Binder edits against a tail fiber assembly protein

The most distinctive residue at this site is a phenylalanine on a strand of the target, with a second phenylalanine from a helix and two strand tyrosines close by. Together they give the surface a greasy, aromatic center, while charged and polar residues lie around it. The target is a tail fiber assembly protein from Klebsiella aerogenes; proteins of this family help phage tail fibers form. The binder is a minibinder of 91 residues.

Target sequence: MKYIYDGKTNGFYPMEMKAEYESAGIWPEGGVEVSEGIFFKYTATPPKGKQRGCDNKGFPVWEELPPLTKEQYVGEAKKKVAALLNLANEKITPLQDAMDLNMATTTELASLKEWKKFRVLMNRVNLNDAPEIVWPTVPD

Starting binder sequence: MELKLIDSFIKKSKKGTEYEFELSINEEGLLFLTIFKEGKFFMEYQSNERVTAADFDLSSALSSASEDKKIDYIKKKFKNPNLEIFLKKLQ

Modelled complex:
Amino acid sequence: MKYIYDGKTNGFYPMEMKAEYESAGIWPEGGVEVSEGIFFKYTATPPKGKQRGCDNKGFPVWEELPPLTKEQYVGEAKKKVAALLNLANEKITPLQDAMDLNMATTTELASLKEWKKFRVLMNRVNLNDAPEIVWPTVPD
Amino acid sequence: MELKLIDSFIKKSKKGTEYEFELSINEEGLLFLTIFKEGKFFMEYQSNERVTAADFDLSSALSSASEDKKIDYIKKKFKNPNLEIFLKKLQ
């Protein structure tokens, strides 16, 4: 089977389906025909530190993988903090109710303390330390 | 380096054609999307953005999401005009 590689979309398209891509308006007019060997090489996972790119002749090539931006790291850390605080609140609420009603077991009291400590530590996470954040250990 | 499958799902076009989507990630946070049309390879894309470890933890939430939310995620992460045209036709 022959393939088209298109550098604009960084994608591979089987030539046998050309009519379907054309009817959908997505056929890559500037693409290059590549062998099955090239297709298999560049659709496999890239080597360490590399990503698939396009050379100046329109063919696939391994290029350097750019680092994540600071903003991306901070944004993802913010999502993680929000998710873990929500989890802590969900765990704490029933344990706190049991304690308030003098119905908590020894195990439940210990768990409540662990989750409350975790919640305190999570609220102290400095997002500006991303990606170098030392995450508190999530209780069982 | 090893690819890890994040999610696999099927979406039918309005005419009933089955498209299978395989979303995978490697250890460096690159996403890969392979689409099959009725069992045959149709398209393959690499994301132009990396995802962090926190996004990787979202993969279990993605597997339970609606198909429309999965497609919105793919549009956001790949930002590919041809892919977006195709995905729009499925919605």
């Amino acid at each position: 089977m022959k393939y088209i590689y298109d550098g604009k979309t960084n994608g591979f398209y089987p030539m046998e389906m050309k009519a379907e891509y054309e009817s959908a308006g997505i056929w890559p007019e500037g693409g290059v025909e590549v062998s099955e060997g090239i297709f298999f090489k560049y659709t496999a996972t890239p080597p360490k530190g590399k990503q698939r790119g396009c050379d100046n002749k329109g063919f696939p090539v391994w290029e350097e993988l750019p680092p994540l931006t600071k903003e991306q790291y901070v944004g993802e850390a913010k999502k993680k903090v929000a998710a873990l605080l929500n989890l802590a609140n969900e765990k704490i609420t029933p344990l706190q109710d049991a304690m308030d009603l003098n119905m908590a077991t020894t195990t439940e009291l210990a768990s409540l303390k662990e989750w409350k400590k975790f919640r305190v530590l999570m609220n102290r996470v400095n997002l500006n330390d991303a990606p170098e954040i030392v995450w508190p250990t999530v209780p069982d | 380096m090893e690819l890890k499958l994040i999610d696999s799902f099927i979406k039918k076009s309005k005419k009933g054609t089955e498209y299978e989507f395989e979303l995978s990630i490697n250890e460096e946070g690159l996403l890969f999307l392979t689409i099959f049309k009725e069992g045959k390879f149709f398209m393959e894309y690499q994301s132009n953005e990396r995802v962090t470890a926190a996004d990787f933890d979202l993969s279990s939430a993605l597997s339970s999401a609606s198909e429309d939310k999965k497609i919105d995620y793919i549009k956001k992460k790949f930002k590919n005009p041809n892919l977006e045209i195709f995905l729009k036709k499925l919605q």

All structures and binding effects here come from computation, not from measurement, and whether any of these designs really binds is unknown.

The strand phenylalanine is target F12, and its neighbors are target F39, Y3 and Y13. In the starting model, binder F41 sits against F12, F39, Y3 and P14. Around it, binder K37 forms a salt bridge with target E20, binder E44 forms one with target R52, and binder R50 reaches the loop at target L65, P66 and L68. The starting design is the first baseline. Each mutant is compared with the current baseline, which changes only when a mutant is predicted to do better.

The first mutant carries M1G, at the start of the binder's opening loop. Its predicted affinity is essentially unchanged, so the baseline stays. M1 lies against target K48, and G1 has no steady contact with the target. Glycine has no side chain to replace the lost one, yet the score hardly responds, which suggests that this contact contributes little.

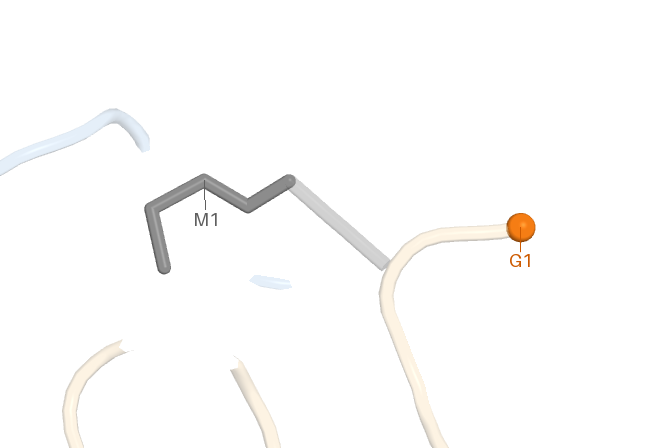
Close-up of M1G, with the old side chain in gray and the new residue in orange, the old binder laid onto the new pose, and no target residue near enough to be drawn in blue. Here and below, any dashes link polar atoms that lie close in one sampled model; the description keeps to bonds found in a majority of the models.

The next mutant combines N26F, on the second strand, with Q46L, on the fourth. It is predicted to bind more weakly than the baseline, and neither edit is kept. N26 hydrogen-bonds to target T45, whereas F26 only rests against T45 and P46. Q46 uses its side chain to hydrogen-bond to the backbone of target R52; L46 still touches R52 but cannot make that bond. Loss of polar partners is a plausible reason, though the pair does not show which edit matters more.

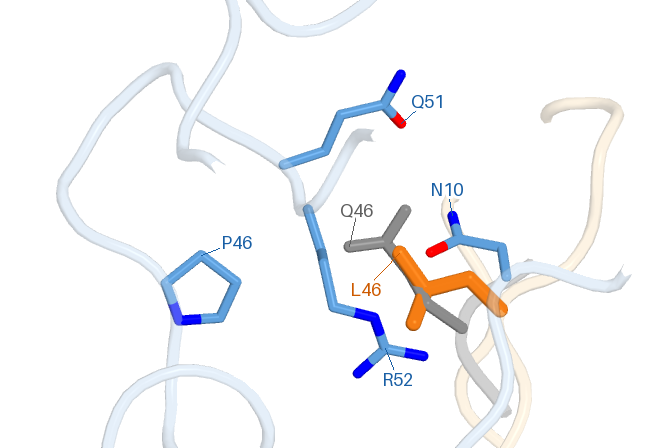
Close-up of Q46L, with target residues N10, P46, Q51 and R52.

Y45M is a single edit on the fourth strand. This mutant is superior to the baseline by the score, and it becomes the new baseline. Y45 lies against target G11 and hydrogen-bonds to target Y13. M45 gives up that bond and only grazes T9, N10, G11 and R52. Nearby, binder F41 now also meets target Y13, and the backbones of binder Q46 and target N10 become hydrogen-bonded. The contacts at position 45 itself look thinner, so they do not explain the gain; the changes around it may contribute.

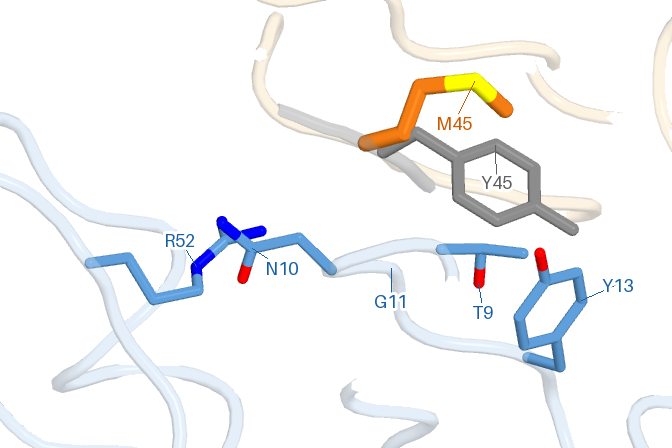
Close-up of Y45M, with target residues T9, N10, G11, Y13 and R52.

The following mutant pairs E28D, in a loop, with E44L, on the fourth strand. Predicted affinity is lower, and the baseline stays. D28 keeps what E28 has: a side-chain hydrogen bond to the backbone of target G49 and contact with L65. At position 44 more is lost. E44 has a salt bridge with target R52 and a backbone-to-backbone hydrogen bond with target F12, and L44 keeps only its contact with T43. Leucine has no charge to offer R52, which may account for the drop, although the edits are not separated here.

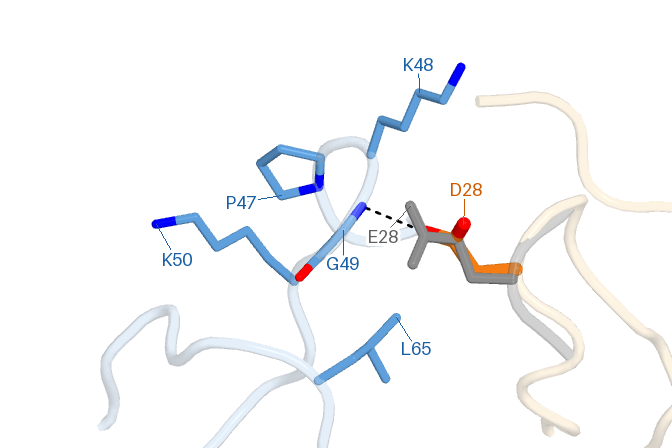
Close-up of E28D, with target residues P47, K48, G49, K50 and L65.

L3K, in the opening loop, comes together with K37M, on the third strand. The double mutant is expected to reduce affinity relative to the baseline, so neither edit is carried forward. L3 rests against target T45; K3 keeps that contact and adds a side-chain hydrogen bond to the backbone of T43. K37 has a salt bridge with target E20, while M37 merely lies against E20 and M17. The lost charge pairing is a likely cost, but the two edits are tested only as a pair.

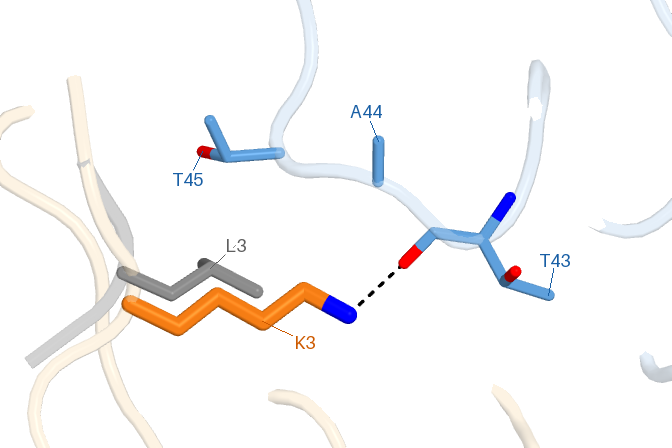
Close-up of L3K, with target residues T43, A44 and T45.

M1G returns, this time with N26D on the second strand. By the score this mutant is level with the baseline, which stays in place. G1 loses the methionine's contact with target K48, but its backbone hydrogen-bonds to T45. N26 makes only slight contact with T45 and P46 in this baseline, and D26 makes only slight contact with P46. With so little held by either side chain, a flat result is unsurprising.

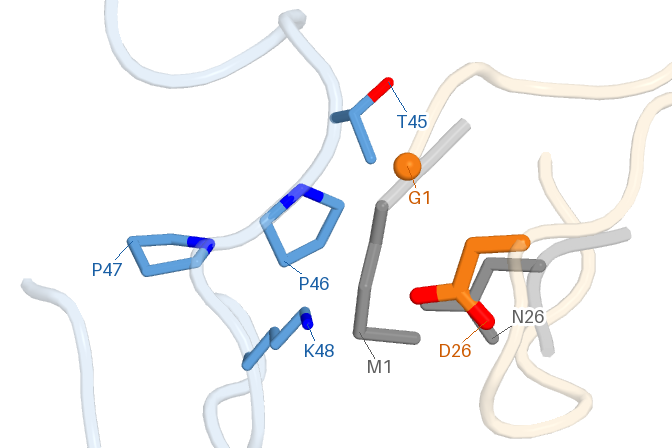
Close-up of M1G and N26D, with target residues T45, P46, P47 and K48.

Two phenylalanines change in the next mutant: F32H on the third strand and F42I on the fourth. It is predicted to bind much more weakly than the baseline, and both edits are dropped. F32 lies against target P46, while H32 only brushes R52. F42 covers target M17 and Y21; I42 loses both side-chain contacts, though its backbone still hydrogen-bonds to Y21. Histidine is more polar and isoleucine is smaller and not aromatic, so lost greasy contact is a reasonable inference. How the cost divides between the two is unknown.

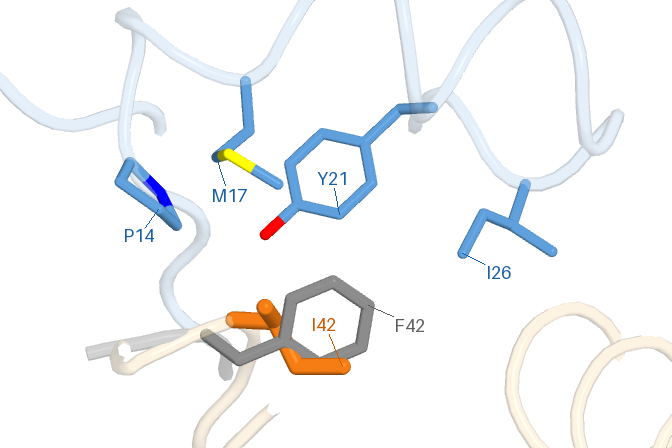
Close-up of F42I, with target residues P14, M17, Y21 and I26.

T52R places a long, charged side chain in a loop near a helix of the target. The mutant shows no real change in predicted affinity, and the baseline stays. T52 touches target L68, Y73 and E76, and the new arginine keeps only L68. Its positive charge finds no listed partner in E76, so nothing in the contacts points to a gain.

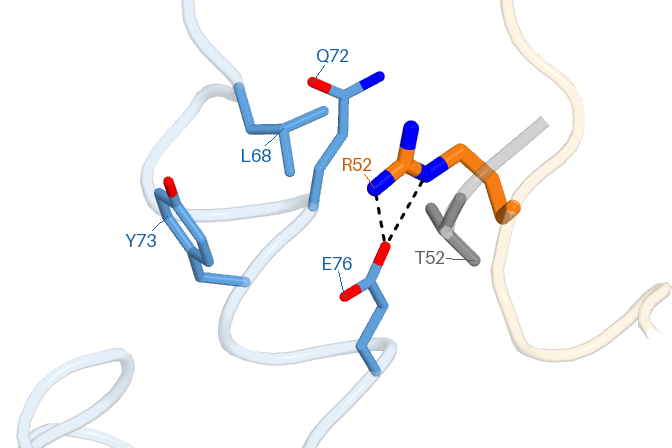
Close-up of T52R, with target residues L68, Q72, Y73 and E76.

E44S tests position 44 on the fourth strand by itself. Predicted affinity is much lower than the baseline's, and the edit is not kept. E44 holds its salt bridge with target R52, its backbone hydrogen bond with F12 and its contact with T43. S44 only grazes N10, G11, F12 and T43. Serine is short and uncharged, so it cannot answer the charge on R52, which probably explains much of the loss.

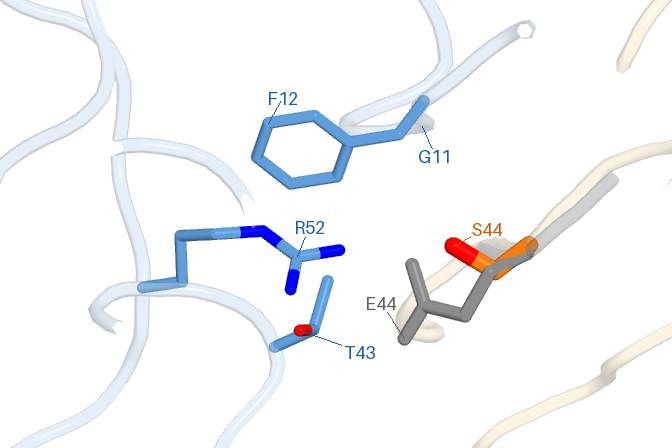
Close-up of E44S, with target residues G11, F12, T43 and R52.

R50Y is an edit in the loop after the fourth strand. The mutant is far inferior to the baseline by the score, and the baseline stays. R50 rests against target L65 and L68, and its side chain hydrogen-bonds to the backbone of P66. For Y50 the model gives no binding arrangement that can be trusted, so its contacts cannot be compared. The prediction seems to depend on the arginine, but the reason stays open.

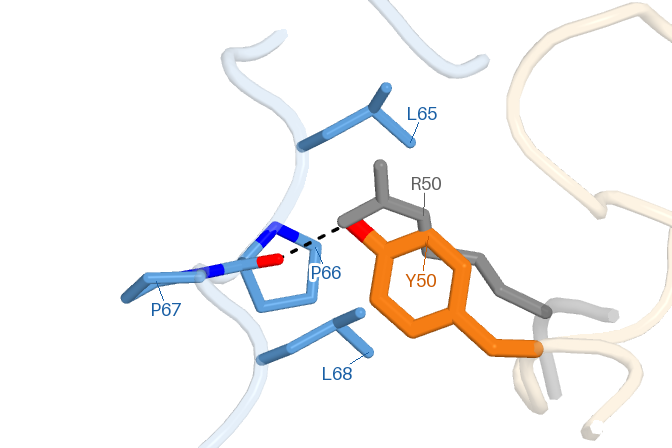
Close-up of R50Y, with target residues L65, P66, P67 and L68.

F41E alters the fourth-strand residue that faces the aromatic center. It is expected to reduce affinity greatly, and the baseline is unchanged. F41 touches target Y3, F12, Y13, P14 and F39, and of these E41 keeps only F39. A negatively charged side chain is a poor match for a greasy, aromatic surface, which fits the size of the drop.

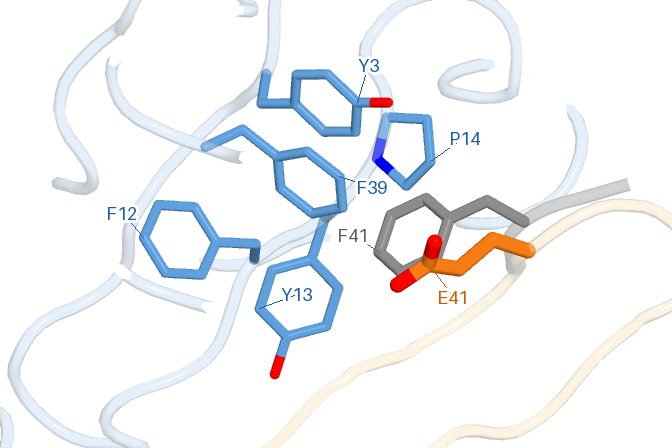
Close-up of F41E, with target residues Y3, F12, Y13, P14 and F39.

Q46E changes one fourth-strand side chain from neutral to negative at nearly the same size. The mutant is predicted to bind far more weakly than the baseline, and the edit is discarded. E46 still hydrogen-bonds through its side chain to the backbone of target R52 and still lies against that residue. What disappears is the backbone-to-backbone hydrogen bond with target N10. That is a thin explanation for so large a drop, and the contacts leave most of it unexplained.

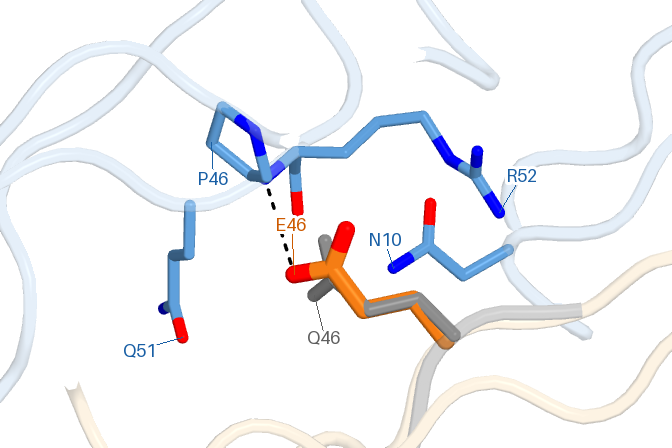
Close-up of Q46E, with target residues N10, P46, Q51 and R52.

L3K appears again, now joined by E28Y in the loop after the second strand. Predicted affinity falls far below the baseline, which stays. K3 gains a side-chain hydrogen bond to the backbone of target T43 but loses contact with T45. Y28 keeps the hydrogen bond to the backbone of G49 and the contact with L65, and it also touches K48 and G49. On contacts alone this looks respectable, so the list does not explain the result.

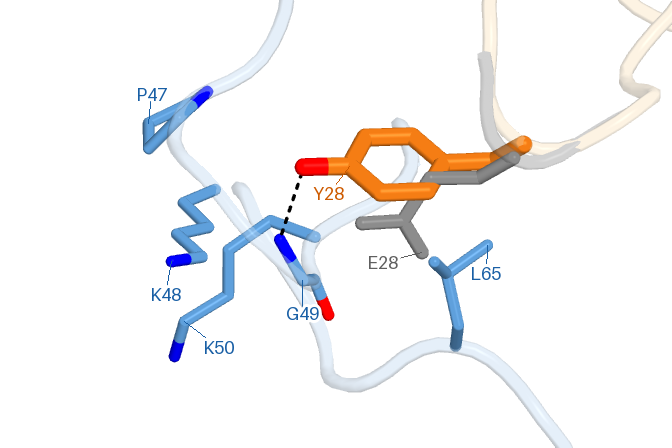
Close-up of E28Y, with target residues P47, K48, G49, K50 and L65.

K37L is tested alone on the third strand. This mutant is inferior to the baseline by the score, and the edit is not adopted. K37 forms a salt bridge with target E20; L37 rests against E20 and M17 instead. Leucine gains some greasy contact but leaves the acid without a charged partner, a likely reason for the loss. Binder F41 also loses its contacts with F12 and Y13 in this model.

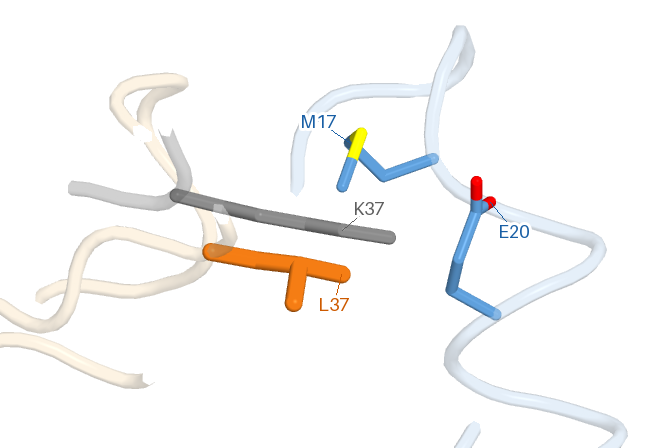
Close-up of K37L, with target residues M17 and E20.

The next mutant combines L3K, in the opening loop, with N82I, on the third helix. It is predicted to bind more tightly than the baseline, and it becomes the new baseline with both edits. K3 keeps its contact with target T45 and adds a side-chain hydrogen bond to the backbone of T43. N82 touches only target I26, whereas I82 reaches T9, Y13, I26 and P28. A greasy side chain suits that mostly nonpolar patch, which may help, but the gain belongs to the pair and cannot be divided.

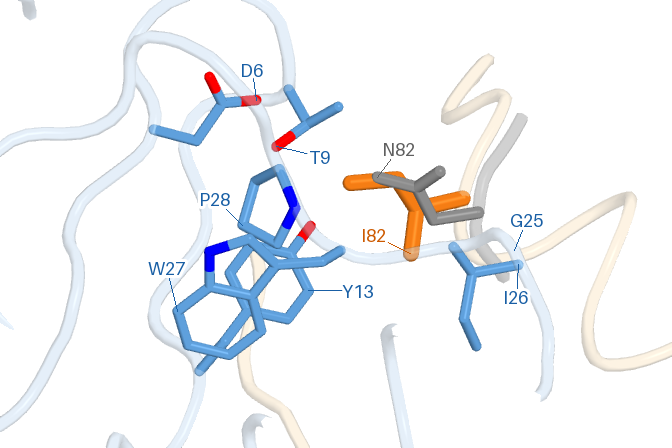
Close-up of N82I, with target residues D6, T9, Y13, G25, I26, W27 and P28.

N80H, in the loop before the third helix, is joined by I82A on the helix itself. The mutant is predicted to bind much more weakly than the baseline, so I82 and N80 both stay. N80 touches target T9 and hydrogen-bonds to Y13; H80 loses the Y13 bond and turns to K8, keeping T9. A82 still meets I26 but no longer T9, Y13 or P28. Alanine is too small to cover what isoleucine covers, a probable part of the loss, with the share due to N80H unknown.

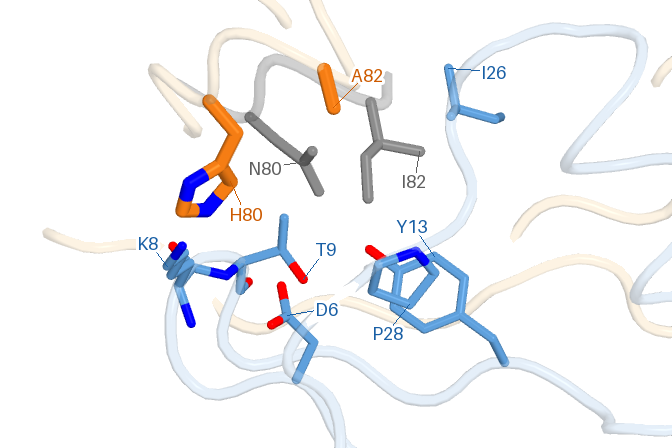
Close-up of N80H and I82A, with target residues D6, K8, T9, Y13, I26 and P28.

K37R, on the third strand, is paired with K69Y on the second helix. Predicted affinity holds steady, and the baseline stays. R37 lies against target M17, and its salt bridge with E20 is no longer listed. Still, arginine keeps a positive charge in the neighborhood of that acid, which may be enough. Position 69 has no steady target contact before or after. The backbone hydrogen bond between binder Q46 and target N10 is also missing here, without visible cost.

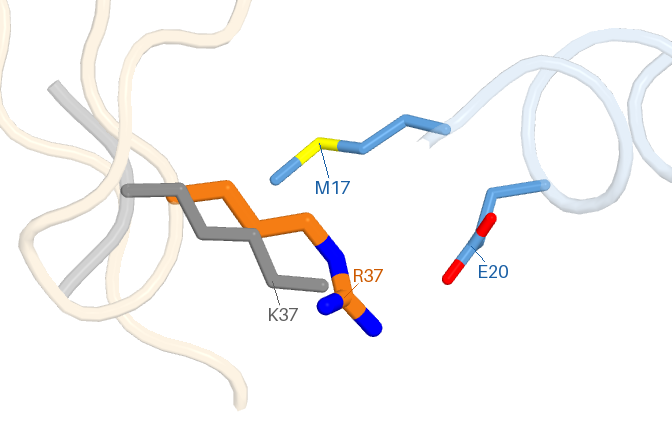
Close-up of K37R, with target residues M17 and E20.

E28D comes back as a single edit in its loop. It makes no meaningful difference to the score, and the baseline is kept. D28 retains the side-chain hydrogen bond to the backbone of target G49 and the contact with L65. Aspartate has the same charge as glutamate and is only slightly shorter, so an even result makes sense.

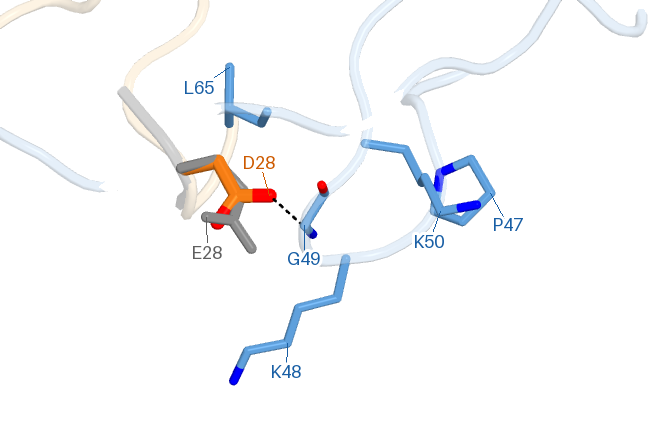
Close-up of E28D, with target residues P47, K48, G49, K50 and L65.

The best design overall is therefore the baseline that carries Y45M, L3K and N82I. Its predicted affinity is far higher than that of the starting design, and its modelled interface is a confident one.

Final binder sequence: MEKKLIDSFIKKSKKGTEYEFELSINEEGLLFLTIFKEGKFFMEMQSNERVTAADFDLSSALSSASEDKKIDYIKKKFKNPILEIFLKKLQ

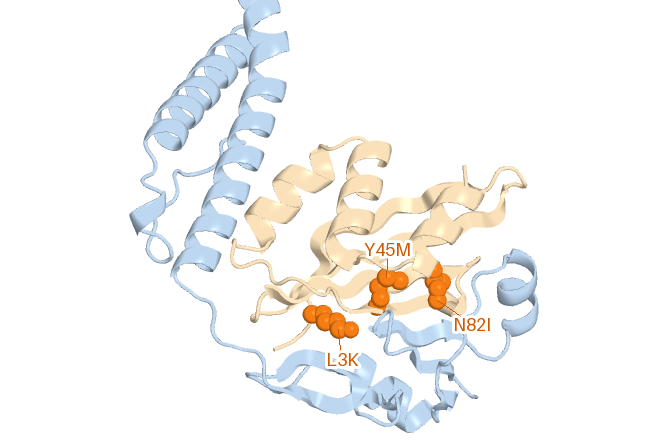
The whole final complex, with the target in pale blue, the binder in pale orange, and the side chains that differ from the start shown as orange spheres.

What this target wants, as far as the predictions go, is a greasy center with well-placed charges around it. At binder position 41 they favor a large aromatic side chain against target F12, F39, Y3, Y13 and P14, and they strongly disfavor a negative charge. Positions 32 and 42 also appear to favor phenylalanine, though they are tested only together. Position 44 favors glutamate, opposite target R52: serine alone does far worse, and leucine does worse in a pair. Position 37 favors a positive charge near target E20, since leucine alone does worse, methionine does worse in a pair, and arginine holds level beside a second edit.

Position 46 favors glutamine; glutamate is much worse for reasons the contacts do not show, and leucine does worse in a pair. Position 50 favors arginine over tyrosine. At position 82, isoleucine appears to suit the patch around target I26 and P28 better than asparagine or alanine, but each comparison includes a second edit. Lysine at position 3 is part of one better pair and two worse ones, so its own value is uncertain. Position 28 accepts either acid, while tyrosine there is doubtful. Position 45 favors methionine over tyrosine, without a clear reason. Positions 1 and 52 tolerate the changes tried, so effort is better spent on the center and its charged rim.